# A helical minibinder against a surface-adhesin protein E-like domain

An arginine flanked by tyrosines stands out on the strands of the target, a surface-adhesin protein E-like domain-containing protein. Loops and a leucine-rich helix complete the site. The binder, a 69-residue miniprotein, initially lays its third helix across this surface, while its first helix reaches the rim.

Target sequence: MNRLWCLSAVLLLGGCSHGGVQQAPVPQAPPAAPLGMFKVVESPELATYFAANSLGLYQNNPQLRQFYLVNNYAKPAQLSGKPPINSSRAIRVINCERDETAQFGRVYFSEPFAQGVEVMRKEEVPQWAGFPRQSLLGELRNMACGIDAARLGAPPFEAPTH

Starting binder sequence: MSVKEFLKELREFIKFMENLGEEEKKKELKKFKKKIRKSIKKMSKEEKYEFYGSSAEFLDLIDIFIEAI

All structures and binding effects described here are computed rather than measured. Substitutions are always in the binder, and each design is built on the running best, initially the starting sequence.

## The rim and the central helix

The first design combines E18L and E67L. Binder E18 forms a salt bridge with target K75, and E67 rests against target M120. Should both be substituted, recognition of the target is predicted to deteriorate. L67 keeps the M120 contact, but L18 has no stable partner and binder A68 leaves target A77. The lost salt bridge is a plausible cause, though it is not tested alone.

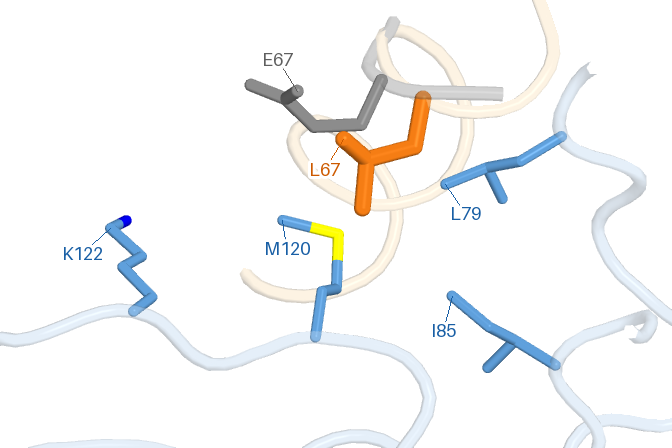
E67L is shown with the old side chain in gray, the new one in orange, and target L79, I85, M120 and K122 in blue. Dashes in these pictures mark polar contacts in a single prediction; the discussion ignores those that don't recur across predictions.

Next come G53S and I64H. The G53 backbone hydrogen-bonds to target S135, L136 and L137, while I64 lies against target Y73 and Y108. As a result of the pair, predicted affinity decreases sharply. The binder cannot be placed reliably, so crowding at 53 and added polarity at 64 both remain conjectures.

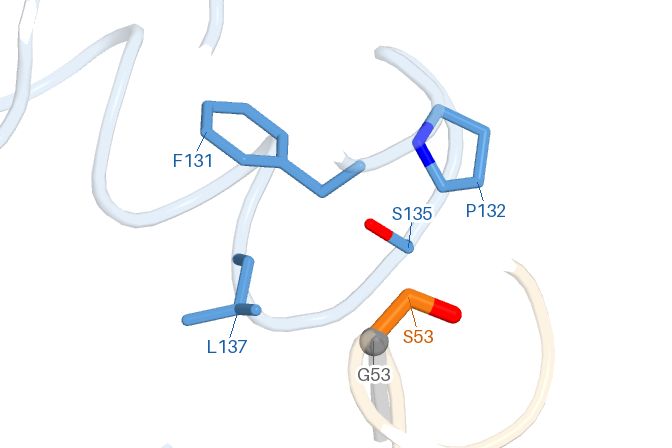
G53S is shown with target F131, P132, S135 and L137.

G53V alters the same glycine, together with D60V. Binder D60 pairs with target R106 and hydrogen-bonds to N71, Y73 and Y108. Relative to the running best, these substitutions greatly weaken the modelled association. No dependable arrangement emerges. Valine adds bulk at 53 and cannot supply the polar bonds at 60, and either could be responsible.

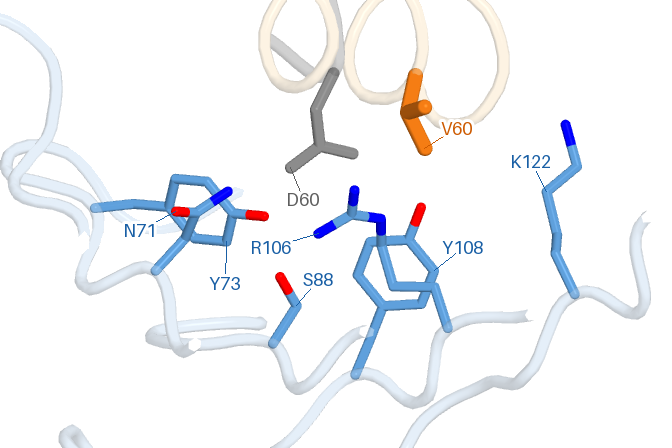
D60V appears among target N71, Y73, R106, Y108 and K122.

Y49L and I64F replace the tyrosine lying along target G130, F131 and P132, and the isoleucine against target Y73 and Y108. This variant's affinity is estimated to be lower than that of the running best. L49 retains only G130, losing a hydrogen bond to the F131 backbone. F64 trades Y73 for target A77 and I85, and binder D60 loses target N71 and Y73, suggesting that the pair shifts the helix.

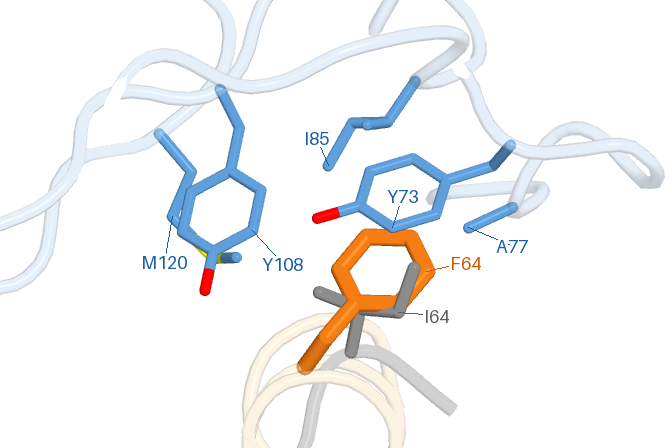
I64F is drawn beside target Y73, A77, I85 and Y108.

R11L changes an arginine that forms a salt bridge with target E45. Bearing this substitution, the binder is expected to bind less strongly. L11 only grazes E45, and binder A68 loses target A77. The acidic residue probably favors a polar partner.

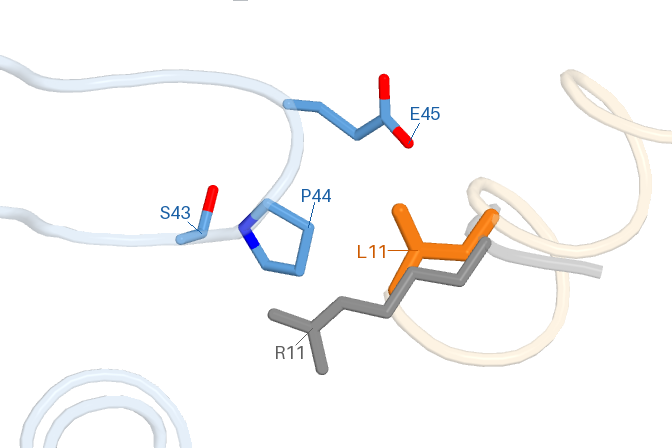
R11L is shown with target S43, P44 and E45.

G53D alone alters the glycine whose backbone bonds to target S135, L136 and L137. Predicted affinity after this substitution is greatly reduced, and the starting sequence remains the running best. No trustworthy complex results, but such a close backbone approach probably leaves little room for a carboxylate.

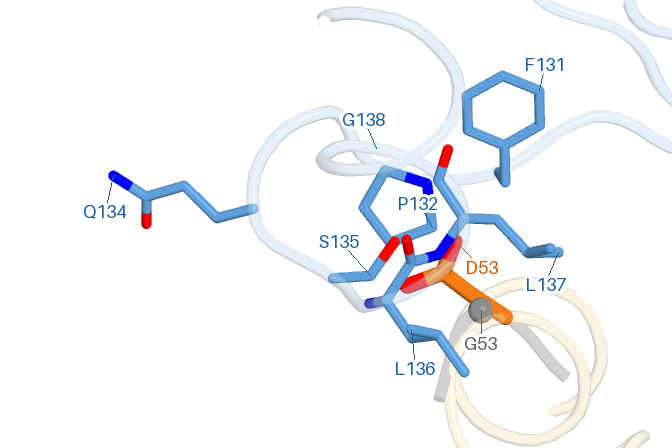
G53D, laid onto the earlier design's pose, is shown with target F131, P132, S135, L136 and L137.

## The flanking loops and the tyrosine patch

Y49E is paired with F58H. Binder Y49 lies along the target's G130–P132 loop, and F58 contacts target V41, S43 and L46. Should both substitutions be made, computed recognition improves, and this design becomes the running best. E49 touches only G130, while H58 keeps L46 and hydrogen-bonds to target S43 and E45. Binder D60 gains a salt bridge to target K122 as E57 loses one to target R92. Polar side chains may suit these edges, although this comparison cannot divide the credit.

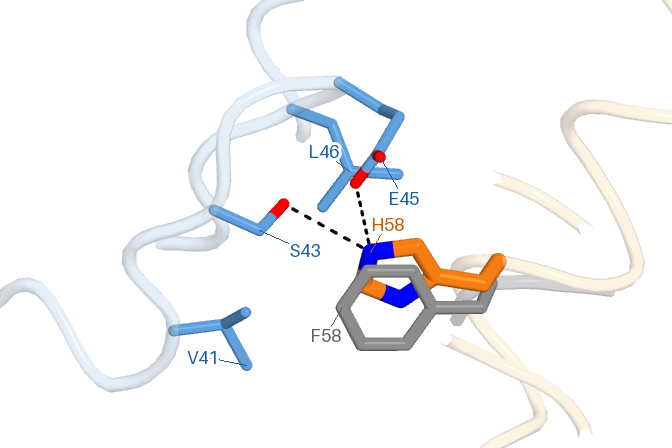
F58H is drawn with target V41, S43, E45 and L46.

E49M and L61R replace the glutamate beside target G130 and a leucine nestled against target E45, L46 and Y73. As a result, modelled affinity falls steeply. M49 adds target F131, while R61 keeps Y73 and bonds to the target K75 backbone but leaves E45 and L46. Binder S54 and H58 each lose a hydrogen bond, though Y52 gains contacts. Placing a charge in the leucine's seat may be costly, as may removing E49.

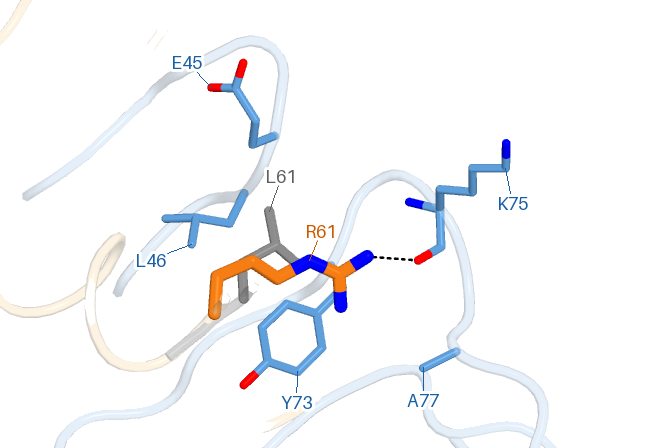
L61R appears with target E45, L46, Y73 and K75.

E49I changes only the glutamate that meets target G130. Relative to the running best, it greatly weakens the predicted association. I49 reaches target F131 and P132 as well as G130, so the contacts do not explain the loss.

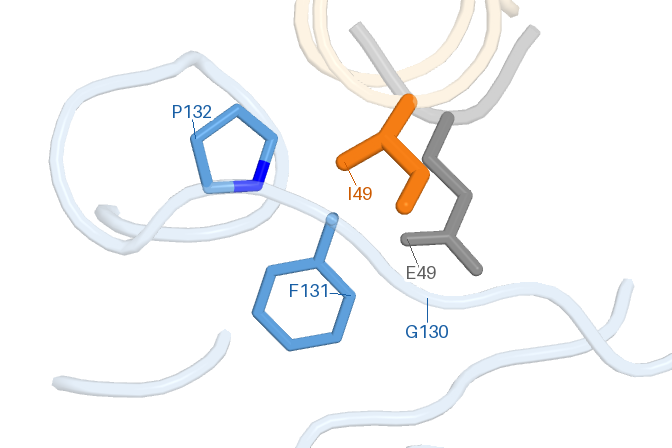
E49I is shown beside target G130, F131 and P132.

Y52W enlarges a binder ring that just brushes target L137. The variant's affinity is estimated to be far lower than that of the running best. W52 merely skims target A129 and L137; it may be hard to accommodate, but the contacts reveal no clear cause.

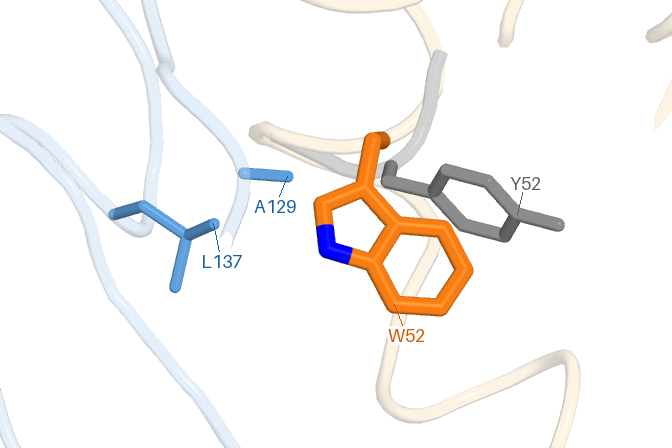
Y52W is drawn with target A129 and L137.

R11H comes with I64L. Binder R11 now touches target P44 besides pairing with E45, and I64 sits on target Y73 and Y108. Bearing these substitutions, the binder is predicted to bind more strongly, and both are carried forward. H11 keeps P44 and hydrogen-bonds to E45, which binder H58 relinquishes. L64 holds both tyrosines and adds target A77 and I85. Leucine may fill this patch better, though its contribution is not separated from that of H11.

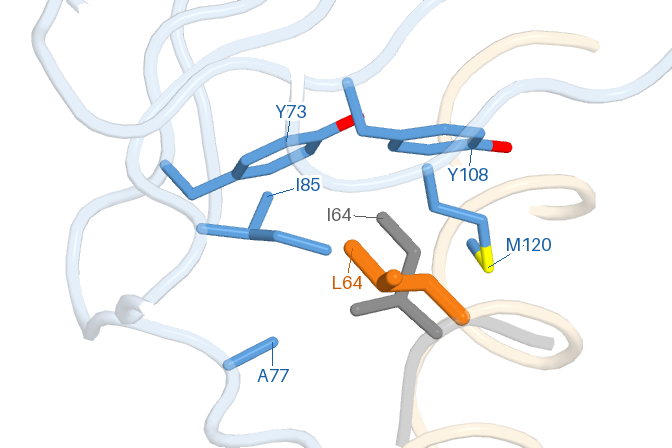
I64L appears among target Y73, A77, I85 and Y108.

## The target helix and neighboring strands

A56F replaces a binder alanine in marginal contact with target R92. Computed affinity after this substitution is improved, and F56 joins the running best. The ring settles against target L69, R92, L136 and L137. Covering this largely nonpolar surface probably outweighs the loss of binder H11's packing with target E45 and of binder D63's salt bridge to target K122.

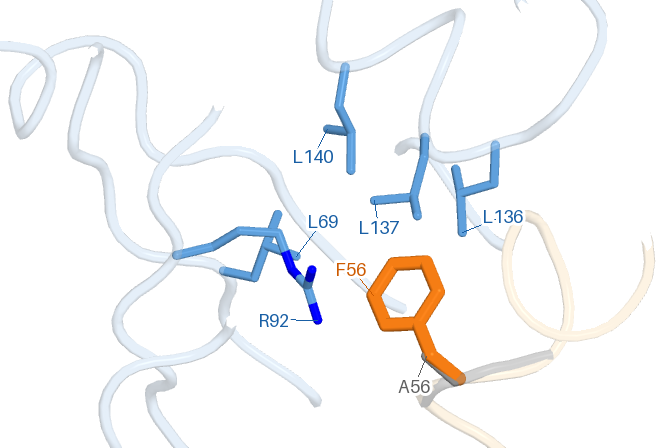
A56F is shown with target L69, R92, L136, L137 and L140.

E57T and L64M follow. Binder E57 hydrogen-bonds to target N71 and pairs with R106, while L64 covers the tyrosine patch. Should both be substituted, recognition is expected to deteriorate. T57 touches target V41 and bonds to T48 and N71 but loses R106, M64 loses target I85, and binder D60 parts from target K122. New contacts elsewhere apparently fail to offset the poorer charge pairing and packing.

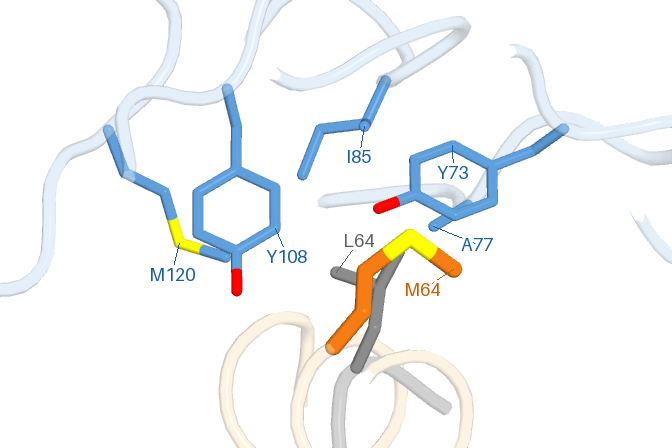
L64M is drawn beside target Y73, A77, I85 and Y108.

G53A and S54N alter neighbors that bond to the target backbone, G53 at L136 and L137 and S54 at L136. As a result of the pair, predicted affinity roughly holds, and neither is retained. A53 contacts target P132 and L137 but keeps only the L137 bond, while N54 preserves its own bond and touches target S135. A methyl group thus seems to fit at 53, at least alongside N54.

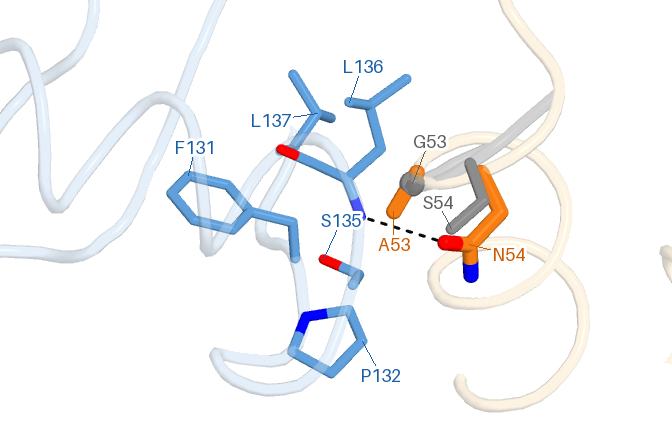
G53A and S54N are shown with target P132, S135, L136 and L137.

## The periphery

E22S changes a residue in the binder's second helix that has no persistent target contact. Relative to the running best, it leaves the modelled association essentially unaltered and is not kept. S22 also lacks a stable partner, which probably explains the indifference.

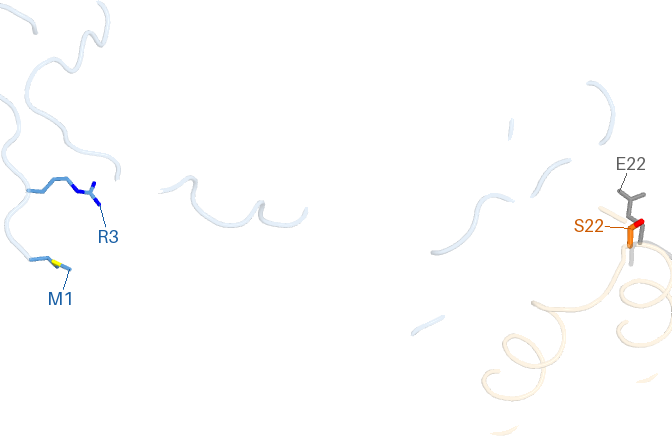
E22S is drawn with target M1 and R3.

E49Y restores the original tyrosine in place of the glutamate touching target G130. This variant's affinity is estimated to be lower than that of the running best. Y49 adds target P132, yet, as with isoleucine, wider loop contact brings no benefit. Glutamate may be favored for its charge or solvation, which the contacts cannot establish.

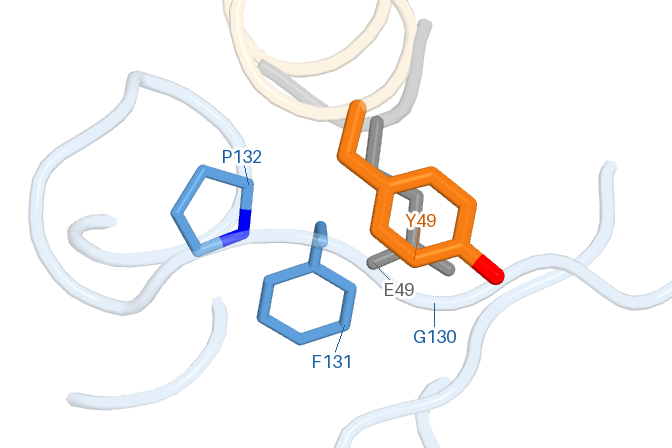
E49Y appears beside target G130, F131 and P132.

E18D shortens the partner of target K75, and A68L enlarges an alanine at the fringe of target A77, Q78 and L79. Bearing both, the binder is predicted to bind with about the same strength, so the running best stands. D18 keeps the salt bridge and L68 rests more fully on that loop. The effects may be small or may cancel.

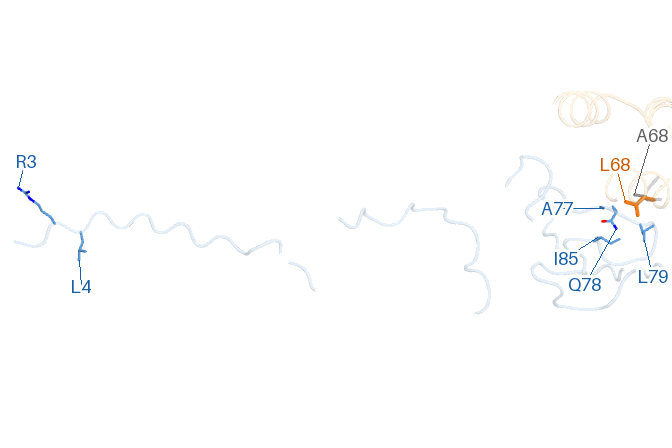
A68L is shown with target A77, Q78, L79 and I85.

## The interface as a whole

The best design overall carries R11H, Y49E, A56F, F58H and I64L, and is predicted to bind far better than the starting sequence.

Final binder sequence: MSVKEFLKELHEFIKFMENLGEEEKKKELKKFKKKIRKSIKKMSKEEKEEFYGSSFEHLDLIDLFIEAI

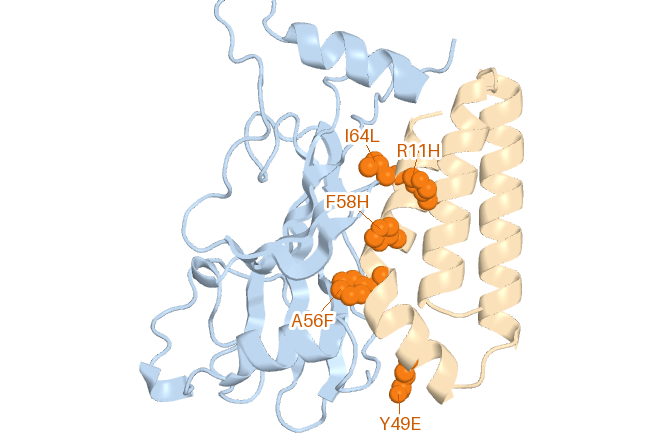
The final complex is shown with the target in pale blue, the binder in pale orange, and side chains that differ from the start as orange spheres.

The predictions favor a helix with an acidic center between nonpolar anchors. Binder E57 and D60 engage target R106, supported by bonds to target N71, Y108 and K122. A phenylalanine at binder position 56 covers target L69, L136 and L137, and leucines at 61 and 64 cover the surface around target Y73. Position 53 is best kept very small, allowing its backbone and a polar side chain at 54 to bond to the target helix.

At the edges, the favored designs offer hydrogen-bonding side chains at 11 and 58 for target E45 and S43, an acid at 18 for target K75, and glutamate at 49. The predictions disfavor leucine at 11, isoleucine or tyrosine at 49, tryptophan at 52 and aspartate at 53. Less certainly, because the evidence comes from paired substitutions, they also argue against serine or valine at 53, arginine at 61, and removal of the acids at 18, 57 and 60.